# Designing a nanobody against an Actinosynnema ANTAR domain protein

Target, an ANTAR domain-containing protein from Actinosynnema: MSSDQQHPTTDEQALRQELAEAQATLRQLRSAMPTNRLIGVATGIIAERLRVTPERALDTLVRASQNDNRKLRDVAMDVVNEHRGLTTLDG

Starting nanobody, numbered sequentially along the chain: EVQLQASGGGLVQAGGSLRLSCAASRSVLDIFGTGWYRQAPGKQRELVASISTSGKTNYPDSVKGRFAISRDNAENTVYLQMNSLKPEDTAVYYCNTYLFSYITFWGQGTQVTVSS

Modelled complex:
């Protein structure tokens, strides 16, 4: 009786699997997102976190892209994916 | 704008220890890495520790094994534990945030002076 309480229930296991599948779907949808929209989402995240204007947040992304010699889309994608670091139940 | 507040500097004897703190005014450590730099008079500012969003740390050989960077995301604070301090560690220490490898914001400096 008590040992069953310390293991994930069948419902909990199903929820974890559904969360993992949803996370994978979100990554696929983000990879298909038009570049301008992805950059806008990343810009909004940075603007909120640093409490700066969207213009300055975009400038931060552009400068990071230039400094790292990476495409702006790829930098923006990383920001969006890192912002979603709370997508797992265990963290 | 986000603000970074470095503190904990002071005067310490060689061989001693000091712990620096860098508090961010907003929740940023899940997206931005952080680092500690130092600048002695007449020298360029140099990296002494960094910690990525995933918790990976990096140190130059000059401080490896003596300095340790850590963070507390809930308090939005990054720490630098400095042990076995040497007179050549005397400098103004700055914390910063970075996005990937681009430095985004600098904190104000805190003076560390190591006497022989």
């Amino acid at each position: 009786m008590s040992s069953d309480q310390q293991h994930p229930t069948t419902d909990e296991q199903a929820l974890r699997q559904e969360l993992a599948e949803a996370q994978a779907t979100l990554r696929q949808l983000r990879s298909a997102m038009p570049t301008n929209r992805l950059i806008g989402v990343a810009t909004g995240i940075i603007a909120e976190r640093l409490r700066v204007t969207p213009e300055r947040a975009l400038d931060t992304l552009v400068r990071a892209s230039q400094n790292d010699n990476r495409k702006l889309r790829d930098v923006a994608m990383d920001v969006v994916n890192e912002h979603r670091g709370l997508t797992t139940l265990d963290g | 704008e986000v603000q970074l507040q470095a503190s904990g500097g002071g005067l310490v004897q060689a061989g001693g220890s000091l712990r620096l703190s860098c508090a961010a005014s907003r929740s940023v450590l899940d997206i931005f890495g952080t680092g500690w730099y130092r600048q002695a008079p007449g020298k360029q500012r140099e990296l002494v520790a960094s910690i990525s969003t995933s918790g990976k740390t990096n140190y130059p050989d000059s401080v490896k094994g003596r300095f340790a960077i850590s963070r507390d995301n809930a308090e939005n604070t990054v720490y630098l534990q400095m042990n076995s301090l040497k007179p050549e560690d005397t400098a103004v220490y700055y914390c910063n945030t970075y996005l990937f490898s681009y430095i985004t914001f600098w904190g104000q400096g805190t003076q560390v002076t190591v006497s022989s």

Every structure and binding outcome here is predicted, and none is measured.

## S27T and D30S

Do S27T and D30S gain or lose predicted affinity against the starting design, our first parent? They lose a great deal. In CDR1, S27 only grazes target R49, while D30 forms a salt bridge with it. The new design has no reliable placement on the target. Serine cannot supply the negative charge, a plausible cause, and the parent stays.

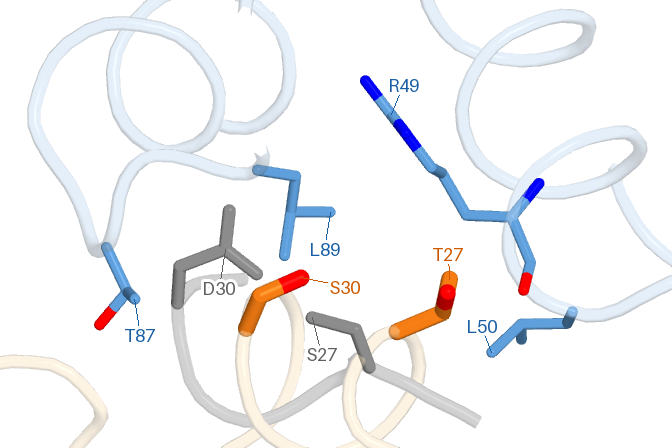
D30S and S27T near target R49 and L50, with old side chains gray, new ones orange and target residues blue. Each close-up shows one of several predicted models, with close polar atoms joined by dashes; the text follows the consensus of the predictions, so the two can differ.

## S101E and F105Y

Are S101E and F105Y an upgrade on the parent? No, they are a large predicted downgrade. In CDR3, S101 hydrogen-bonds to target N67 and D68, and F105 rests on target L50 and V52. No dependable complex emerges. Glutamate may repel the target's aspartate, and tyrosine brings a hydroxyl to a greasy patch.

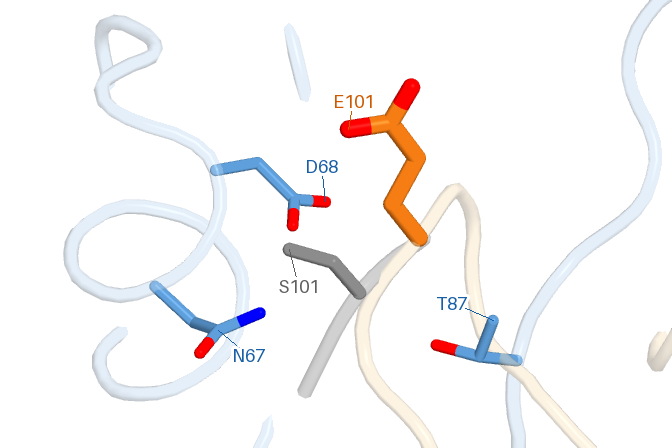
S101E beside target N67 and D68.

## I31L and Y102S

With I31L and Y102S, is the binder predicted to become less sticky? Yes, less sticky. The parent's I31, in CDR1, touches target R49 and H83, and its Y102, in CDR3, lies along target T60, R63, A64 and N67. The new pose is uncertain, but serine is probably too small to cover that helix face.

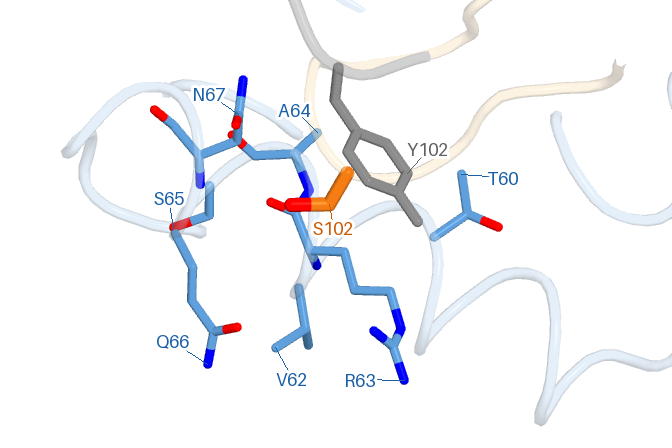
Y102S laid onto the earlier pose, along target T60, R63, A64 and N67.

## R26V and F105H

Does predicted affinity rise or fall with R26V and F105H? It falls, and the binder's position becomes unclear. R26, in CDR1, forms a salt bridge with target E48 and hydrogen-bonds to the backbone of target E48 and R49. Valine's side chain can do neither, while histidine is a more polar partner than phenylalanine for target L50 and V52.

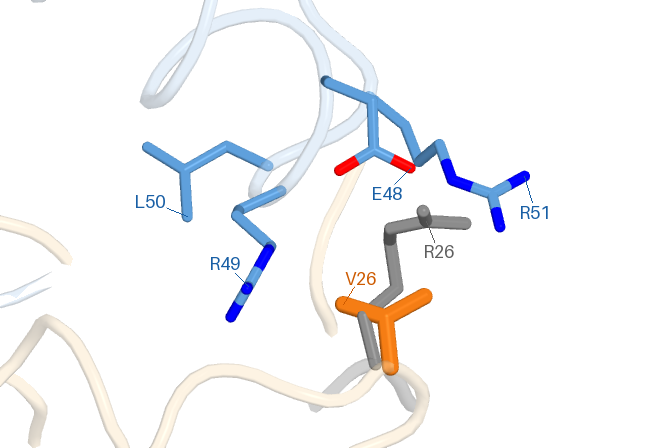
R26V beside target E48, R49, L50 and R51.

## S101L and F105M

Do S101L and F105M improve on the parent? No, predicted binding is far weaker, with no trustworthy pose. Leucine lacks the hydroxyl that serine offers target N67 and D68, and methionine swaps the flat ring on target L50 and V52 for a flexible chain. Either could be responsible.

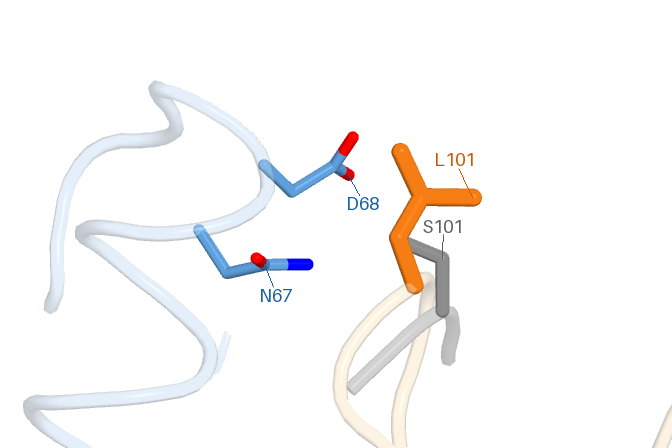
S101L beside target N67 and D68.

## T34S and F100H

Do T34S and F100H make the modelled binder less sticky? No, it becomes stickier, and this design is the new parent. Position 34, in CDR1, makes no lasting contact before or after. In CDR3, F100 leans on target V75 and D78; histidine keeps both contacts and adds hydrogen bonds to target D68, R70 and D78.

A ring that can donate and accept hydrogen bonds likely suits this charged patch, though the two changes are not tested apart. The gain comes despite binder R26 losing its salt bridge to target E48.

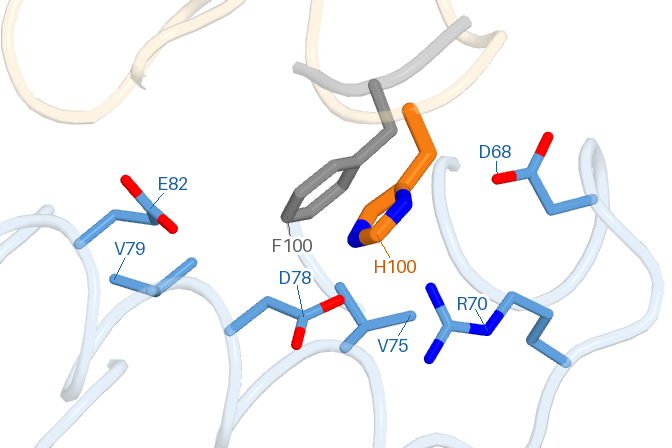
F100H among target D68, R70, V75 and D78.

## D30S and G55A

Is affinity predicted to be gained or lost with D30S and G55A? Much of it is lost, and no convincing complex forms. G55, in CDR2, has no steady hold on the target, although alanine could strain the loop. D30S again removes the salt bridge to target R49, making it the common suspect in two poor designs.

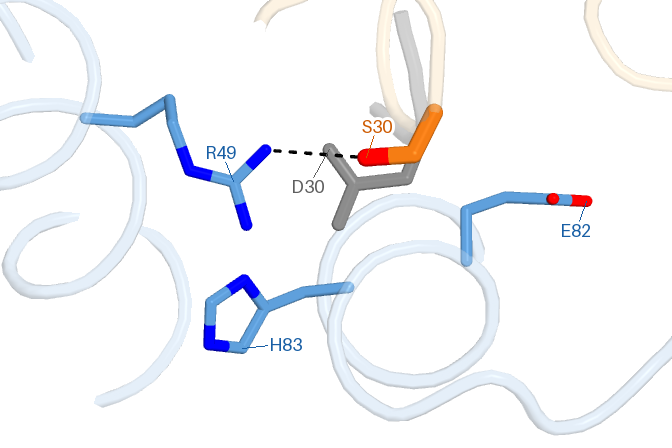
D30S near target R49, E82 and H83.

## R26P and Y102E

Are R26P and Y102E a step up from the parent? No, they are a large predicted step down, leaving the pose unresolved. Proline cannot reproduce R26's hydrogen bond to the backbone of target R49, and it constrains CDR1. Glutamate might pair with target R63, but gives up the ring covering target R63, A64 and N67.

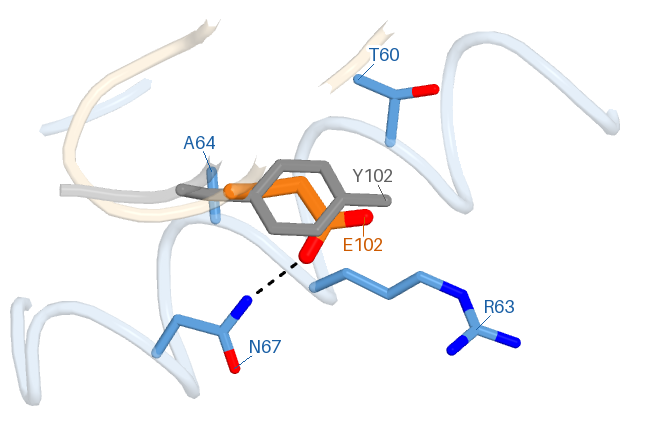
Y102E beside target T60, R63, A64 and N67.

## V28W and F105I

With V28W and F105I, is the binder expected to be less sticky? Yes, much less, and it cannot be placed reliably. V28, in CDR1, only brushes target R49 and L50, and tryptophan may be too bulky there. Isoleucine stays hydrophobic but may fit target L50 less well than the ring of F105.

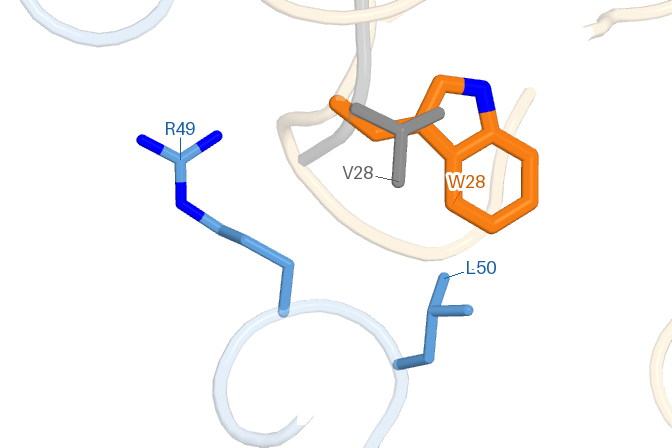
V28W laid onto the earlier pose, near target R49 and L50.

## L99M and S101N

Do L99M and S101N gain or lose computed affinity? They lose affinity. In CDR3, L99 sits against target A64, V75 and V79; methionine trades the V75 contact for target I46. Asparagine keeps a hydrogen bond to target D68, while its backbone bond shifts to target N67. Binder H100 also stops nestling against target D78, so the longer side chains may unsettle the loop.

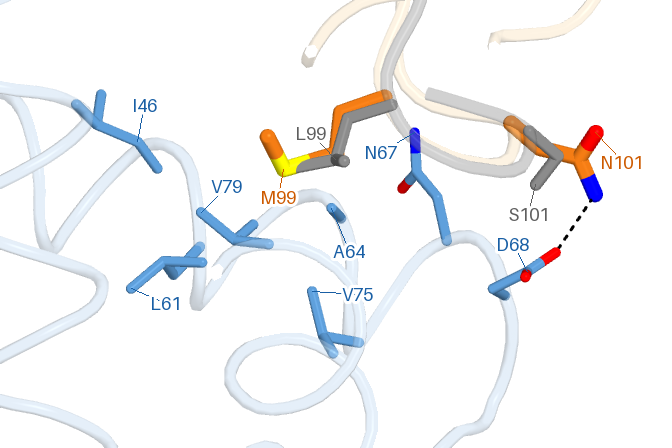
L99M and S101N near target I46, A64, N67, D68, V75 and V79.

## Y102H and T104D

Are Y102H and T104D an upgrade? Yes, they are a predicted upgrade and give the new parent. Histidine keeps a ring against target R63 and A64, exchanging target N67 for T60. In CDR3, T104 hardly reaches target T60, whereas aspartate hydrogen-bonds to it and forms a salt bridge with target R56.

That charge pair is a likely contributor, though its share is not isolated. Binder R26 also regains its salt bridge to target E48.

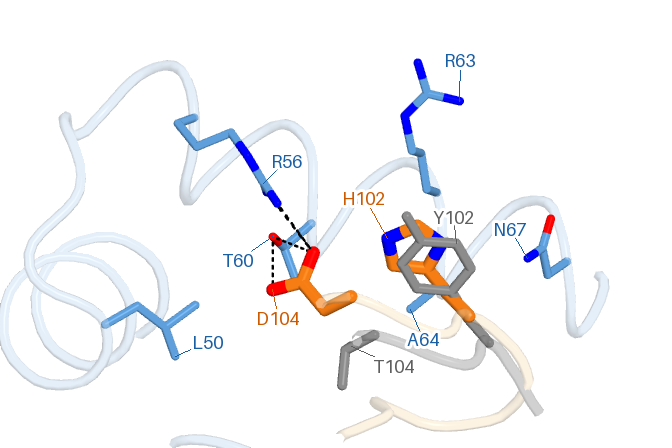
Y102H and T104D near target R56, T60, R63 and A64.

## V28Y and S101Y

Do V28Y and S101Y leave the binder less sticky in the prediction? Yes, far less, with no credible pose. The parent's V28 now rests against target R49, and S101 fits closely against target N67 and D68 with hydrogen bonds. Tyrosine may crowd either site.

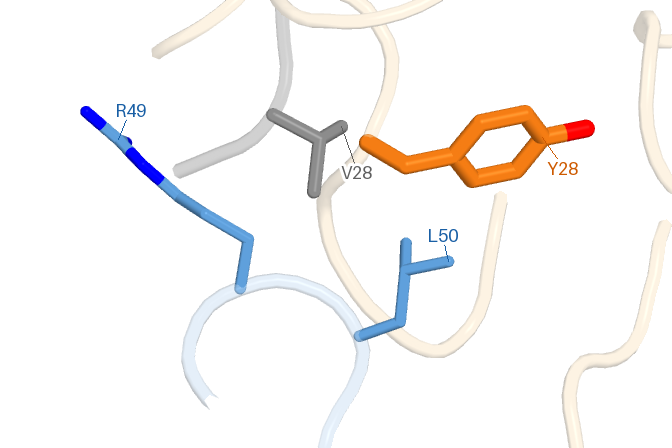
V28Y beside target R49 and L50.

## L29F and S54K

Does predicted affinity go up or down with L29F and S54K? It goes up, and both changes enter the parent. Position 29, in CDR1, makes no steady contact with either side chain. In CDR2, S54 has none either, and lysine only grazes target E82.

Elsewhere, binder R26 settles against target R49, and binder F105 against target R56. Charge attraction or altered loop shape may help, but the contacts do not clearly explain the gain.

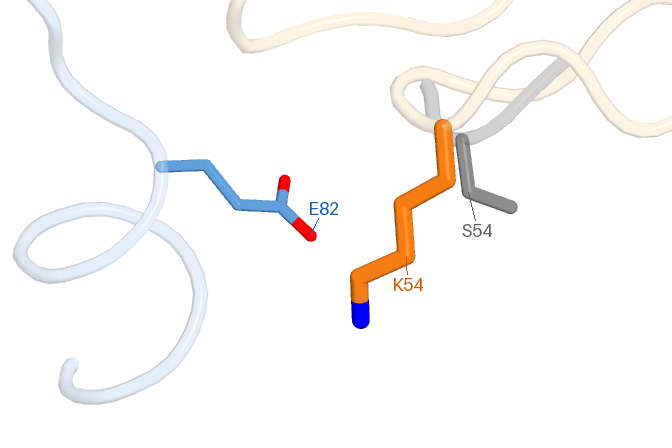
S54K near target E82.

## H100F and D104T

Do H100F and D104T, which restore two starting residues, improve on the parent? No, they are a predicted downgrade. Phenylalanine still touches target D68, V75 and D78 but loses histidine's hydrogen bonds. Threonine gives up the salt bridge to target R56 and the hydrogen bond to target T60. This supports the value of the polar pair without separating its members.

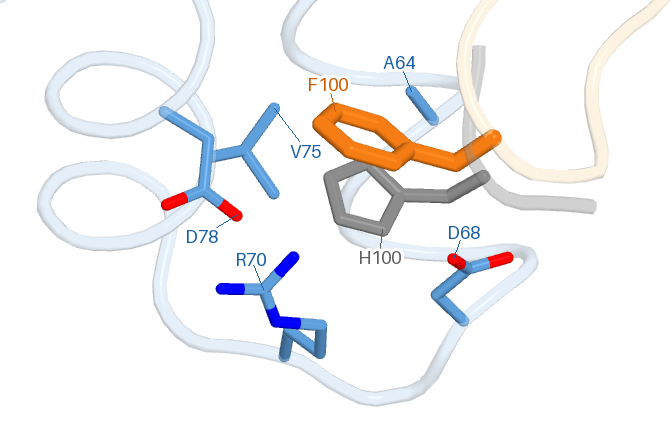
H100F among target A64, D68, R70, V75 and D78.

## V28Y and D30E

With V28Y and D30E, does modelled stickiness drop? Yes, sharply, and the pose becomes unreliable. The parent's D30 now both pairs with target R49 and hydrogen-bonds to the backbone of target R84. Glutamate keeps the charge but may overreach. Since V28Y has already appeared in a poor design, it could equally be the cause.

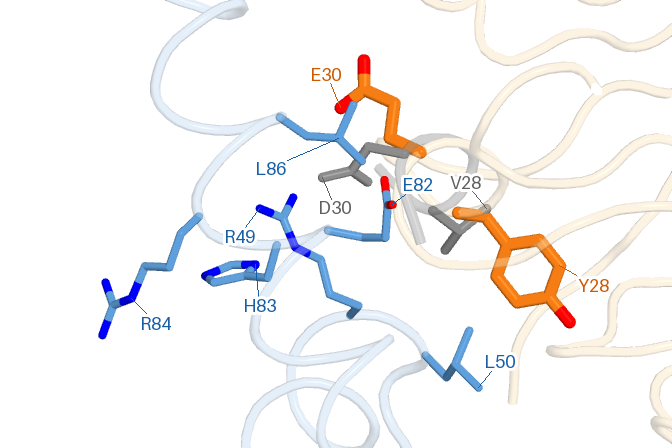
D30E and V28Y near target R49, L50, H83 and R84.

## D30P and L99I

Do D30P and L99I gain or lose predicted affinity? They lose heavily, and no firm placement is found. Proline removes the carboxylate serving target R49 and R84. Isoleucine branches nearer the backbone than leucine, which may spoil the fit against target A64, V75 and V79.

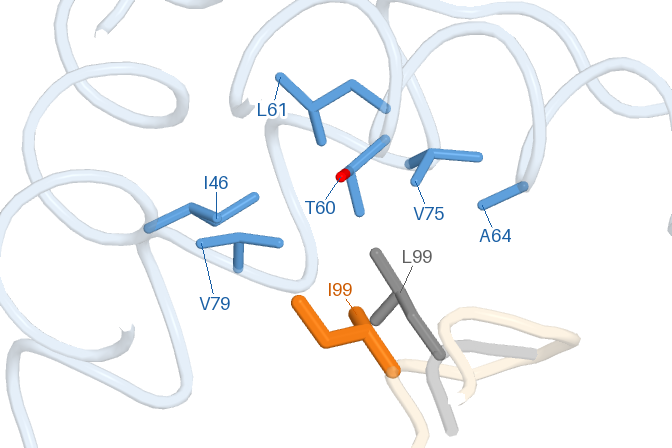
L99I among target I46, A64, V75 and V79.

## V28L and D30N

Are V28L and D30N an upgrade for binding? No, they are a large predicted downgrade, without a dependable pose. Asparagine has aspartate's size but cannot form its salt bridge with target R49. Leucine also alters the fit against that arginine, so the lost charge is only one possible cause.

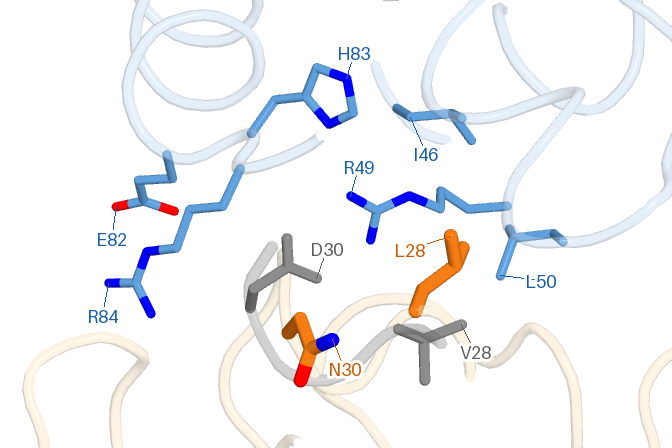
D30N and V28L laid onto the earlier pose, near target R49, L50, H83 and R84.

## V28P and L99I

Is the binder predicted to be less sticky with V28P and L99I? Yes, much less, and its position is uncertain. Proline may bend CDR1 where valine meets target R49, suggesting that shape matters there as well as bulk. Isoleucine again replaces the leucine that fits target A64, V75 and V79.

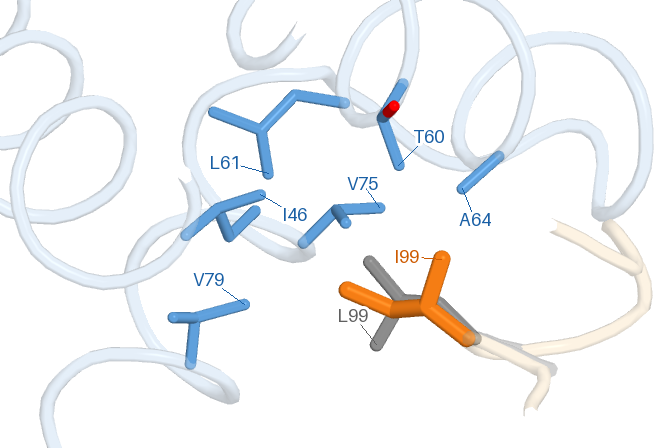
L99I near target L61, A64, V75 and V79.

## V28W and T53H

Is predicted affinity gained or lost with V28W and T53H? It is lost, by a wide margin. Tryptophan still touches target R49, and histidine, in CDR2, keeps threonine's hydrogen bond to target E82. However, binder R26 loses its bond to the backbone of target R49, and binder L99 and H100 both leave target V75. The larger rings may shift the binder, though these contacts hardly explain so large a drop.

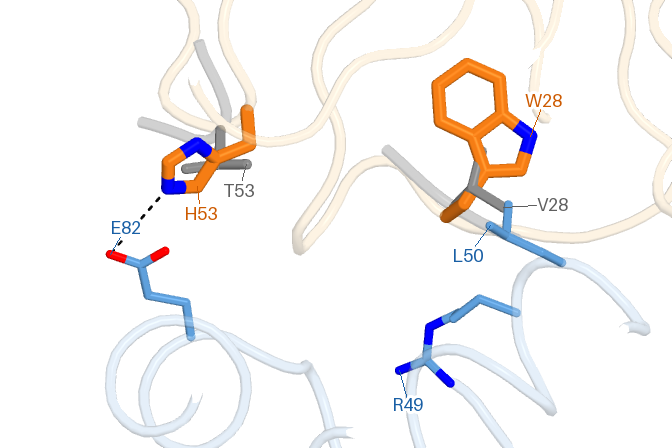
T53H and V28W near target R49, L50 and E82.

## What the target wants from a binder

The best design carries L29F, T34S, S54K, F100H, Y102H and T104D. It has a confidently modelled interface and is predicted to bind far better than the start.

Its sequence is: EVQLQASGGGLVQAGGSLRLSCAASRSVFDIFGSGWYRQAPGKQRELVASISTKGKTNYPDSVKGRFAISRDNAENTVYLQMNSLKPEDTAVYYCNTYLHSHIDFWGQGTQVTVSS

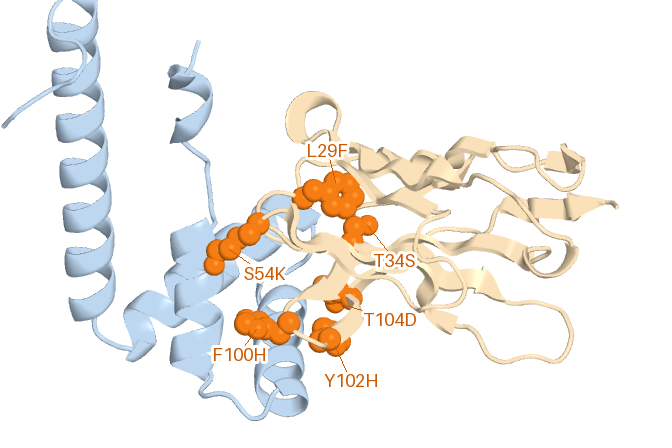
The final complex, with the target pale blue, the binder pale orange and side chains that differ from the start as orange spheres.

In CDR1, the predictions favor arginine at 26 for target E48, a compact valine at 28 and aspartate at 30 for target R49, and hydrophobic I31 and F32 against target H83, I46 and L50. Framework V2 also holds target L50, and T53 in CDR2 hydrogen-bonds to target E82.

In CDR3, they favor leucine at 99 for target A64, V75 and V79, a hydrogen-bonding histidine at 100 for target D68, R70 and D78, and a small serine at 101 for target D68. A ring at 102 covers target T60, R63 and A64, aspartate at 104 pairs with target R56, and phenylalanine at 105 rests on target L50.

They disfavor bulk or proline at binder position 28, larger side chains at 101, loss of the ring at 102, and the replacements tried for R26, D30, L99 and F105. Because changes always come in pairs, each preference remains an inference.